Q: An arginine on a loop of chorismate mutase pairs with two aspartates of a 73-residue minibinder, at a site rich in positive charge.

The target is: MLMAVRGVRGATTVRANDGKAIFDATAELLRILTELNGLRADDIGYVWFTVTPDLDAAFPADAARVGLGWTDVPLICGREIPVPGALDMCVRVLIAWNTSKTQKEIRHAFLRGAKALRPAWAVDLPNDGRKGER

The starting binder is: GLQELMDELVAESTTQRDVFRALRRLREELARRGVDEEDDDLADYLEDELGSRLVEHFAAQGGFDEDDPFYNQ

The predicted pose of the binder on its target:
């Protein structure tokens, strides 16, 4: 089976400019992308994050390295272009994935307020409550 | 109240930029009312619900314009 590099996109919004909030939202996004596609760290070439200017309390890449254990995956974070009127409080990700899947088989995930960026790739989160987080 | 605000935000959104503005307005109003400090789960639910309602609203009108510069950003 021939392998190709496919781009996997994700995005989500964060409620506050706070290190834990950024980490948790990013980890949530990466876990969903992992589940939807069957990602394995050994198959990932790199991960590129951007954050909107209102998010500077932490690097979202920490969620990949610490949260998902992607210690050998090259990670980079950047600031998103601050076009006036664009979506605020947003973490975006681009994953370079080595896979035999075709372009149509790639599952992107846009969560929470980021669903408005591309509704066809919107993913609804389970709404069973966050009681265990109290 | 907040339900009336959400109804208004959905009804007045005609572009993708309007949608982003609606999401910001809800976040600001929840903060003003102290909801995000008093009940994190409710704030999360309302923000996610508005996002879903906005997506459904645009789907009923033929979807977002894929040539819009904010699309897929």
């Amino acid at each position: 089976m021939l392998m190709a590099v496919r781009g996997v996109r994700g995005a989500t919004t964060v409620r506050a400019n706070d290190g834990k909030a950024i980490f948790d939202a990013t980890a949530e996004l990466l876990r969903i992308l992992t589940e939807l596609n069957g990602l394995r760290a050994d198959d990932i070439g790199y991960v590129w994050f951007t954050v909107t200017p209102d998010l500077d309390a932490a690097f979202p890449a920490d969620a990949a390295r610490v949260g998902l254990g992607w210690t050998d995956v090259p990670l980079i974070c950047g600031r998103e272009i601050p076009v006036p009127g664009a979506l605020d409080m947003c973490v975006r990700v681009l994953i370079a994935w080595n896979t035999s899947k075709t372009q149509k088989e790639i599952r992107h995930a846009f969560l929470r307020g980021a669903k408005a960026l591309r509704p066809a790739w919107a993913v609804d989160l389970p709404n069973d409550g966050r009681k265990g987080e109290r | 109240g907040l339900q009336e605000l959400m109804d208004e935000l959905v009804a007045e959104s005609t572009t993708q930029r309007d949608v982003f503005r609606a999401l910001r307005r809800l976040r600001e109003e929840l903060a003003r009312r102290g909801v995000d400090e008093e009940d994190d789960d409710l704030a999360d639910y309302l923000e996610d619900e508005l996002g879903s309602r906005l997506v459904e609203h645009f789907a009923a009108q033929g979807g977002f314009d894929e040539d819009d510069p904010f699309y897929n950003q």

How are its mutants judged?

A: Structures and binding changes alike come from computer predictions, with nothing measured at the bench. Each binder mutant is compared with the parent sequence, the best design so far.

Q: What does Q16→I do? This helix 2 glutamine hydrogen-bonds to the backbone of target A116.

A: Computed binding is about level, so the parent sequence stays. Isoleucine only grazes target A116, which suggests the hydrogen bond is dispensable.

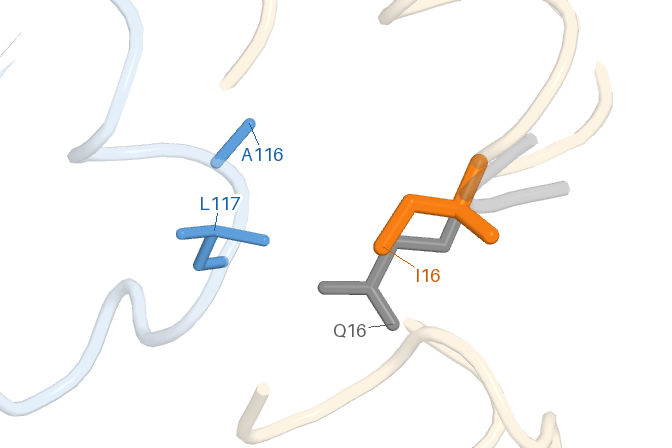
Q16→I near target A116 and L117, with the old side chain gray, the new one orange and target residues blue. Only one of the repeated predictions is pictured each time, with dashes for its possible hydrogen bonds; the text follows the consensus of the predictions, so the two can differ.

Q: And R17→Y + D48→Y? R17 brushes target P84 and G85, while D48, on helix 3, forms a salt bridge with target K115.

A: The pair is predicted to impair binding. The mutant has no reliable placement on the target, so losing the salt bridge is only a possible cause.

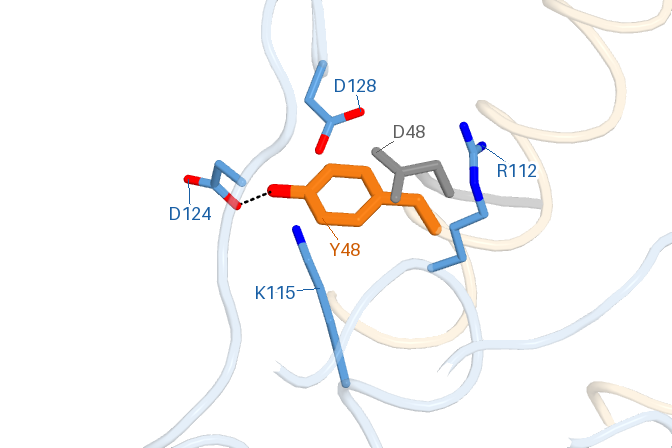
D48→Y near target R112, K115 and D124.

Q: What about D36→V + D40→P? Loop residue D36 hardly reaches target R15, while D40, at the start of helix 3, packs and pairs with it.

A: Predicted affinity increases, and both mutations enter the parent sequence. Valine and proline each rest against target R15. Nonpolar contact may suit the arginine's hydrocarbon stem, and proline often fits a helix start, but neither mutation can be credited alone.

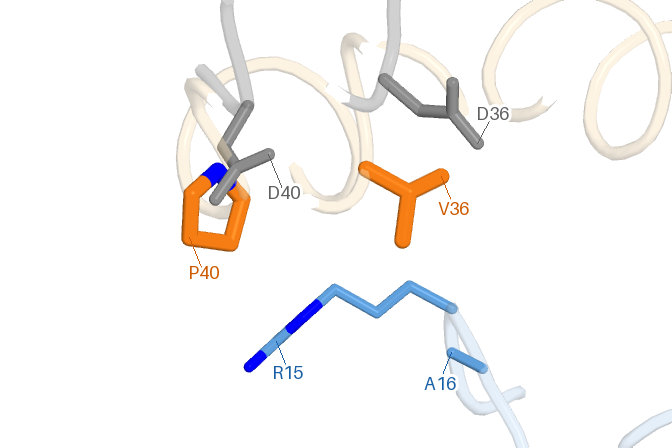
D36→V + D40→P near target R15 and A16.

Q: In helix 3, E47 hydrogen-bonds to target T13, and D48 holds target R112 and K115. How does E47→R + D48→S fare?

A: Computed binding goes down. The new arginine pairs with target D88, and serine still touches target R112, but the bridge to target K115 disappears. Removing two acids probably suits this basic surface poorly.

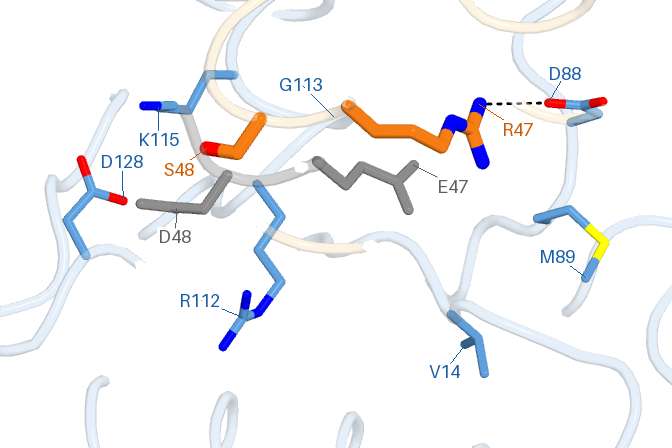
E47→R + D48→S near target D88, R112 and K115.

Q: F58, in helix 3, has no lasting contact with the target. Does F58→V matter?

A: It is predicted to improve binding greatly, and is carried forward. Valine makes no steady contact either, but binder V19 and V55 now pack against target A116, and binder Y71 bonds to the backbone of target L117. The smaller side chain may let the binder settle differently.

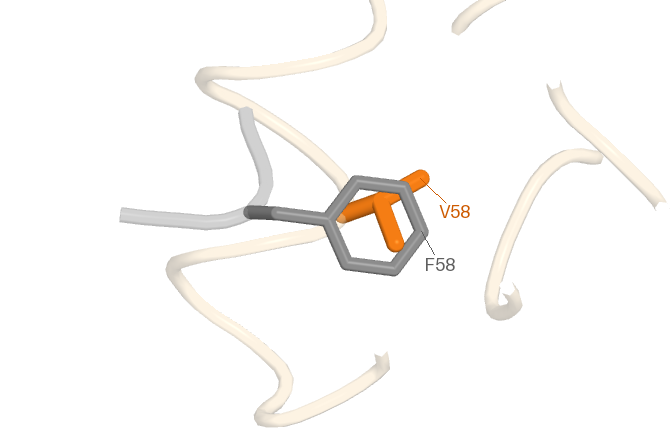
F58→V, with no target residue close enough to show.

Q: What happens with V19→A + Q73→H? V19, in helix 2, lies against target A116, and the backbone of terminal Q73 bonds to target R92.

A: The predicted effect is positive, so the parent sequence takes both. Alanine only skims target A116, and the histidine's backbone bonds to target R9. Either less crowding or a repositioned tail could be responsible.

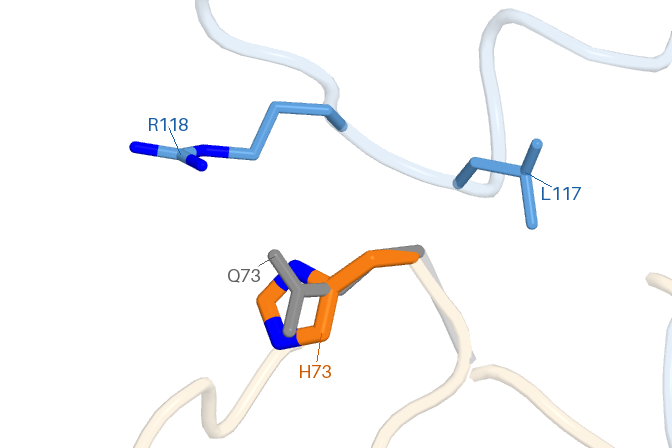
Q73→H near target L117 and R118.

Q: And D44→Y? This helix 3 aspartate pairs with target R15, and its backbone bonds to target R112.

A: Predicted affinity decreases sharply. Tyrosine lies against both arginines and keeps the backbone bond, but that packing apparently cannot replace the salt bridge.

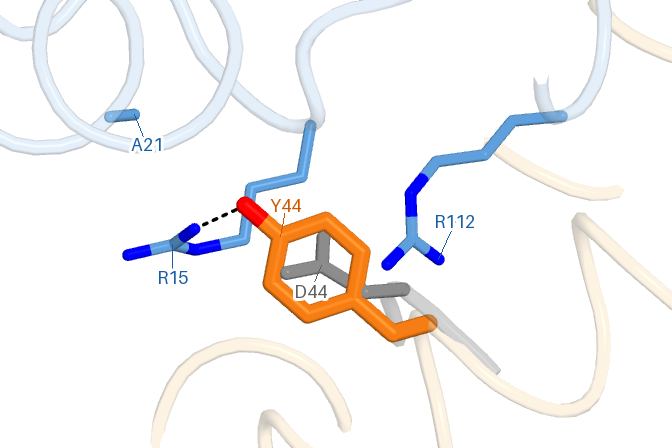
D44→Y near target R15 and R112.

Q: Loop residue D39 forms a salt bridge with target R130, and L42 in helix 3 leans on it. What of D39→L + L42→R?

A: The predicted effect is negative. Neither new residue keeps a stable target contact. Removing an acid and adding a base plausibly makes this patch unwelcoming to the target arginine.

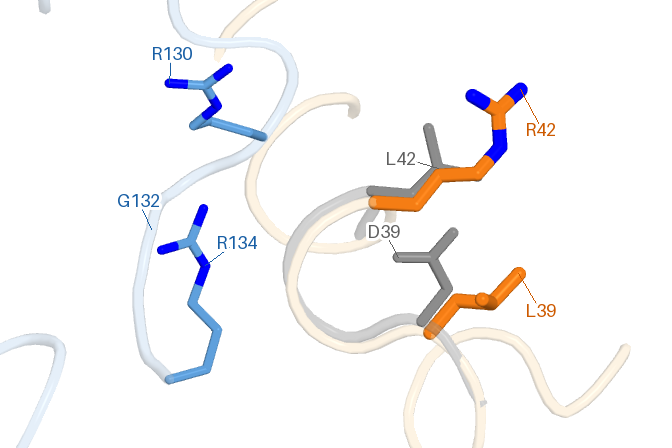
D39→L + L42→R near target R130, G132 and R134.

Q: How about D44→R + H73→D? D44 pairs with target R15, and the H73 backbone bonds to target R9.

A: Computed binding goes down steeply. The arginine finds target E28 and D128, but loses the bridge to target R15 and sits near the like charge of target R112. The terminal aspartate adds a bridge to target R118. Charge reversal at binder position 44 seems the likelier cause.

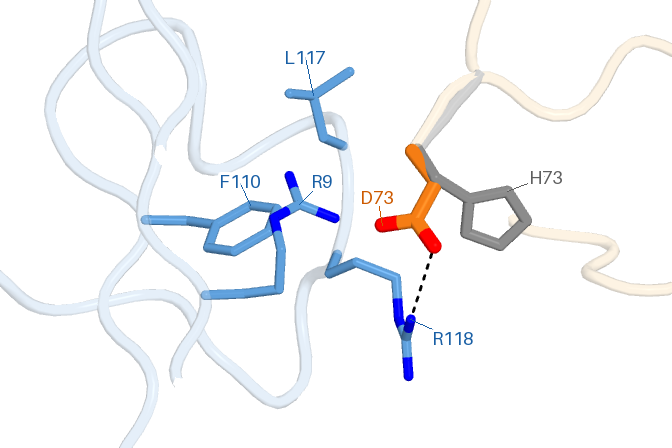
H73→D near target R9 and R118.

Q: What does L2→V + A43→E do? L2, in helix 1, has no regular target contact, and A43, in helix 3, just reaches target R15.

A: It is predicted to impair binding severely. Glutamate packs against target R15 without a salt bridge, while binder E47 loses target T13, R112 and G113. The larger residue may displace helix 3, or the valine may weaken the fold.

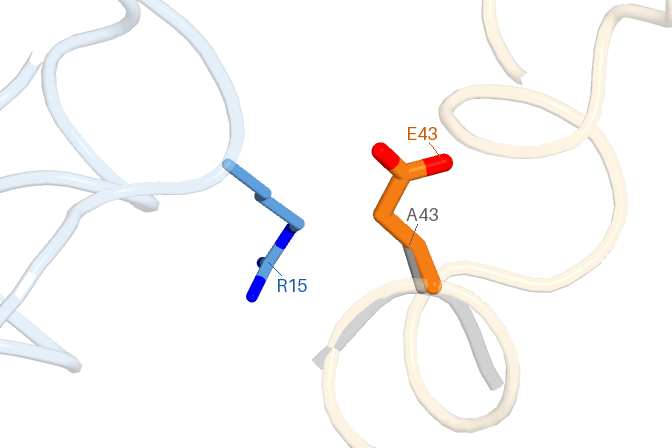
A43→E near target R15.

Q: And L23→F + E66→N? L23, in helix 2, covers target G113, and loop residue E66 pairs with target R118.

A: Predicted affinity decreases. Phenylalanine still covers the glycine, but asparagine lets go of the target. The lost salt bridge, the added bulk or both could account for it.

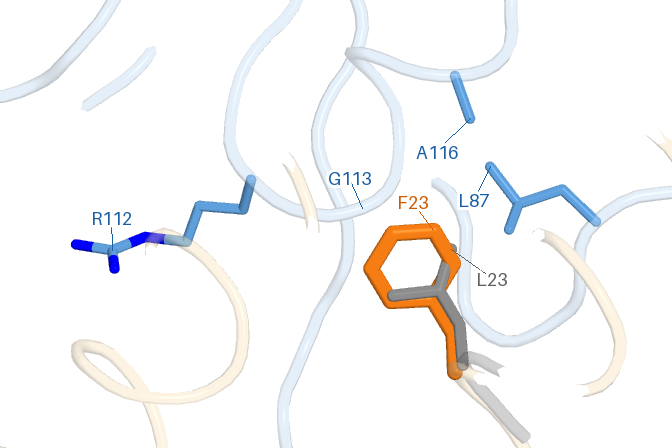
L23→F near target L87, G113 and A116.

Q: F20, in helix 2, nestles among target A86, L87, A116 and L117, while D41, in helix 3, grazes target R130. What follows from F20→D + D41→W?

A: The predicted effect is strongly negative, and the binder's position is too uncertain to assign contacts. Putting a charge into that nonpolar patch is a plausible cause, though tryptophan may contribute.

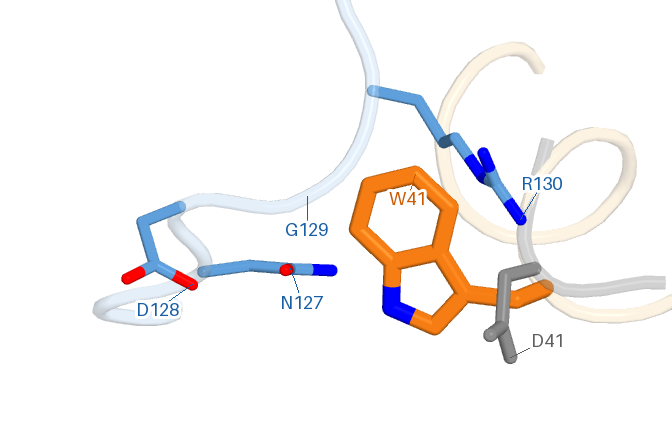
D41→W, overlaid on the parent sequence's pose, near target D128, G129 and R130.

Q: What about F20→T + E47→T? F20 fills that same patch, and E47 contacts target T13, R112 and G113.

A: Computed binding goes down. Binder T20 bonds to the backbone of target G85 and keeps target A86 and L87, but loses A116 and L117. Binder T47 scarcely reaches the glutamate's partners. Both threonines are probably too short.

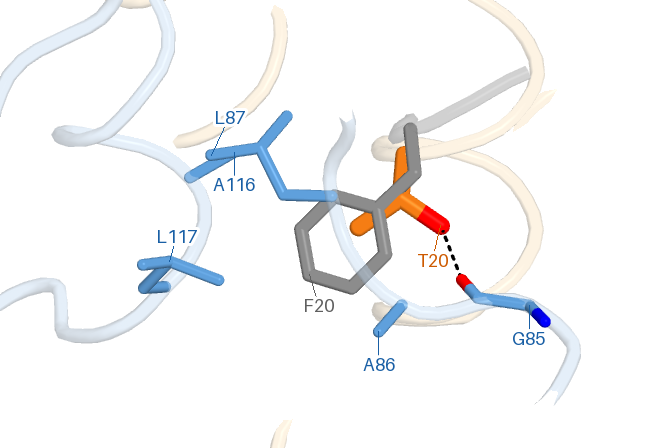
F20→T near target G85, A86, L87, A116 and L117.

Q: How does Q16→Y + Y71→I fare? Q16 bonds to target A116, and Y71, in the tail, packs against target L117 and bonds to its backbone.

A: There is a large decrease in predicted affinity. The new tyrosine reaches target P119, while isoleucine keeps little contact with target L117. Bulk at binder position 16 or loss of the tail's ring may unsettle the fit.

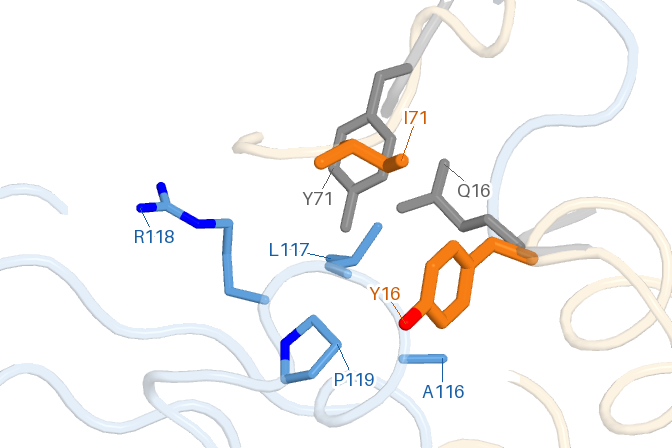
Q16→Y + Y71→I near target A116, L117 and P119.

Q: And D44→T + F64→I? D44 pairs with target R15, and loop residue F64 spans target A116 and P119.

A: Together they are predicted to impair binding greatly. Threonine touches only target R112, and isoleucine only target P119. This again points to the acid at binder position 44, although the missing ring may also cost something.

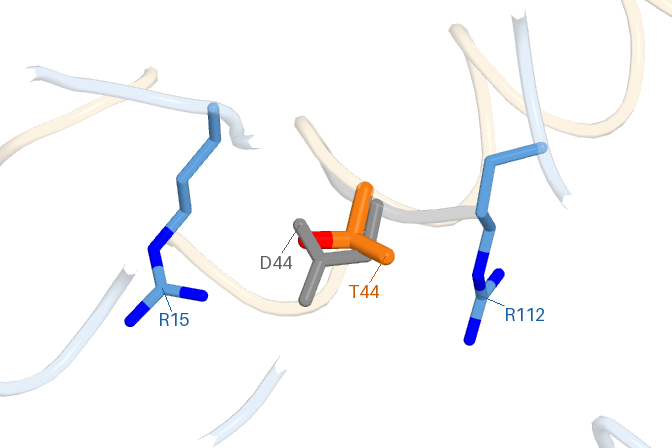
D44→T near target R15 and R112.

Q: G51, in helix 3, lightly touches target R112 and K115. What if G51→N + F64→Y changes both it and the ring over target A116 and P119?

A: The predicted effect is negative. Asparagine bonds to the backbone of target R112 and G113, and tyrosine to that of target A116, yet binder L23, R27 and P40 lose packing. A side chain in place of glycine may push the surfaces apart.

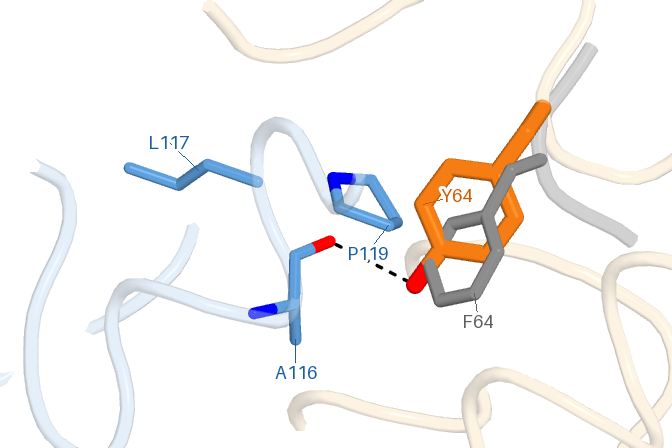
F64→Y near target A116, L117 and P119.

Q: What about R17→A + P40→Y? R17, in helix 2, skims target V83, P84 and G85, and P40 rests on target R15.

A: Computed binding goes down a long way. Alanine loses touch with the target, tyrosine still meets target R15, and binder E47 loses its packing. Proline may help shape the start of helix 3, but the contacts do not settle the cause.

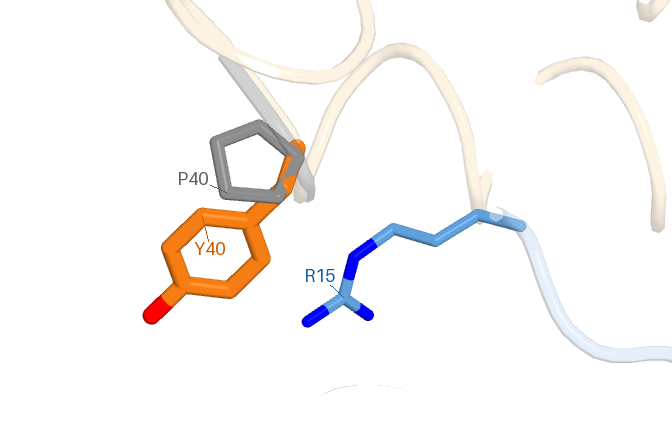
P40→Y near target R15.

Q: What does Q16→P do, given the glutamine's bond to target A116?

A: Predicted affinity decreases. Proline only brushes target A116, and binder F64, E66 and Y71 lose contacts. Since isoleucine gives up the same bond without penalty, the likely problem is proline distorting helix 2.

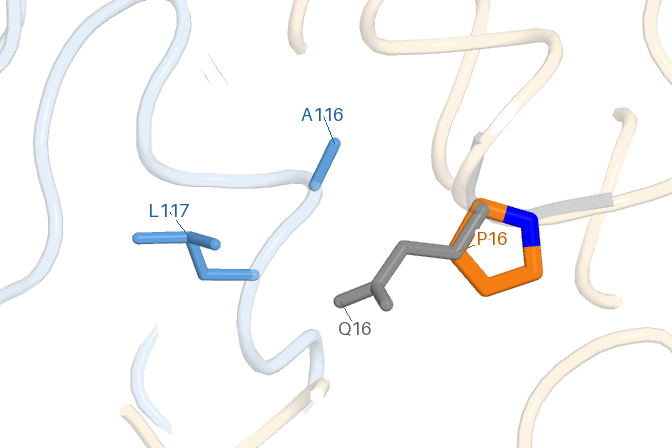
Q16→P near target A116 and L117.

Q: And F64→Y + Y71→F? F64 covers target A116 and P119, and Y71 holds target L117.

A: Computed binding is essentially unchanged, and the parent sequence stays. Binder Y64 gains a bond to the backbone of target A116 as binder Q16 loses its own, and F71 only grazes target L117. The gains and losses may cancel.

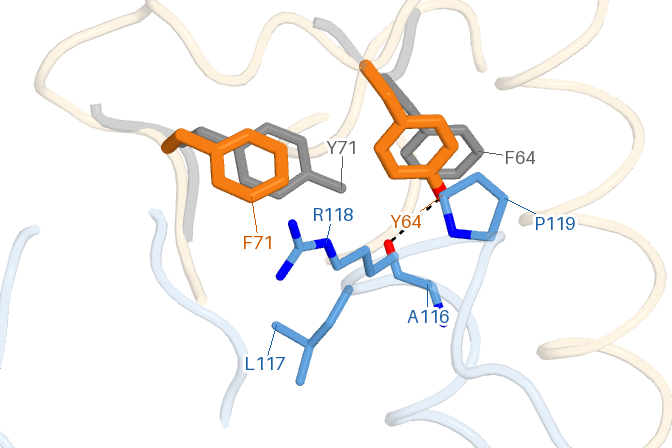
F64→Y + Y71→F near target A116, L117 and P119.

Q: Which design ranks highest overall?

A: The one carrying D36→V + D40→P + F58→V + V19→A + Q73→H. Its predicted binding is far better than that of the start, and its interface is modelled with confidence.

Its sequence is: GLQELMDELVAESTTQRDAFRALRRLREELARRGVVEEDPDLADYLEDELGSRLVEHVAAQGGFDEDDPFYNH

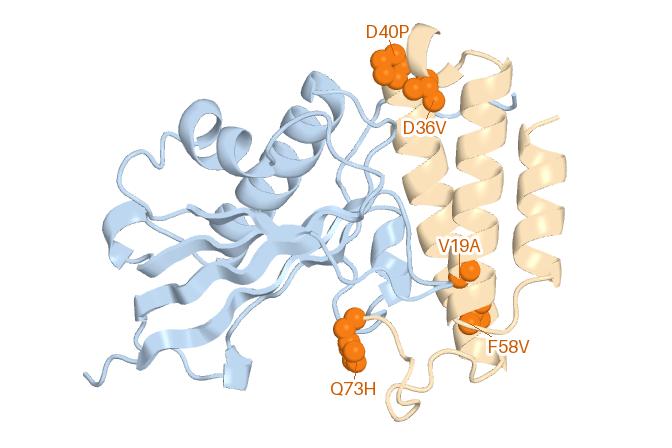
The final complex, with the target pale blue, the binder pale orange and side chains that differ from the start as orange spheres.

Q: So what does this target want from a binder?

A: The predictions favor acids facing the target's basic residues. The clearest case is binder D44 against target R15. Paired mutations also support binder D48, D39 and E66 against target K115, R130 and R118 respectively, and binder E47 reaching target T13.

They also favor nonpolar packing: binder F20 across target A86, L87, A116 and L117, aromatic rings at binder positions 64 and 71, and binder V36 with P40 beside target R15. Away from the contacts, valine is much preferred to phenylalanine at binder position 58.

The changes to avoid in the binder are removing the acid at 44, placing proline at 16 and, less certainly, putting a short polar residue at 20 or enlarging 43 or 51. Extra hydrogen bonds or salt bridges need not raise predicted affinity when existing contacts are lost in exchange.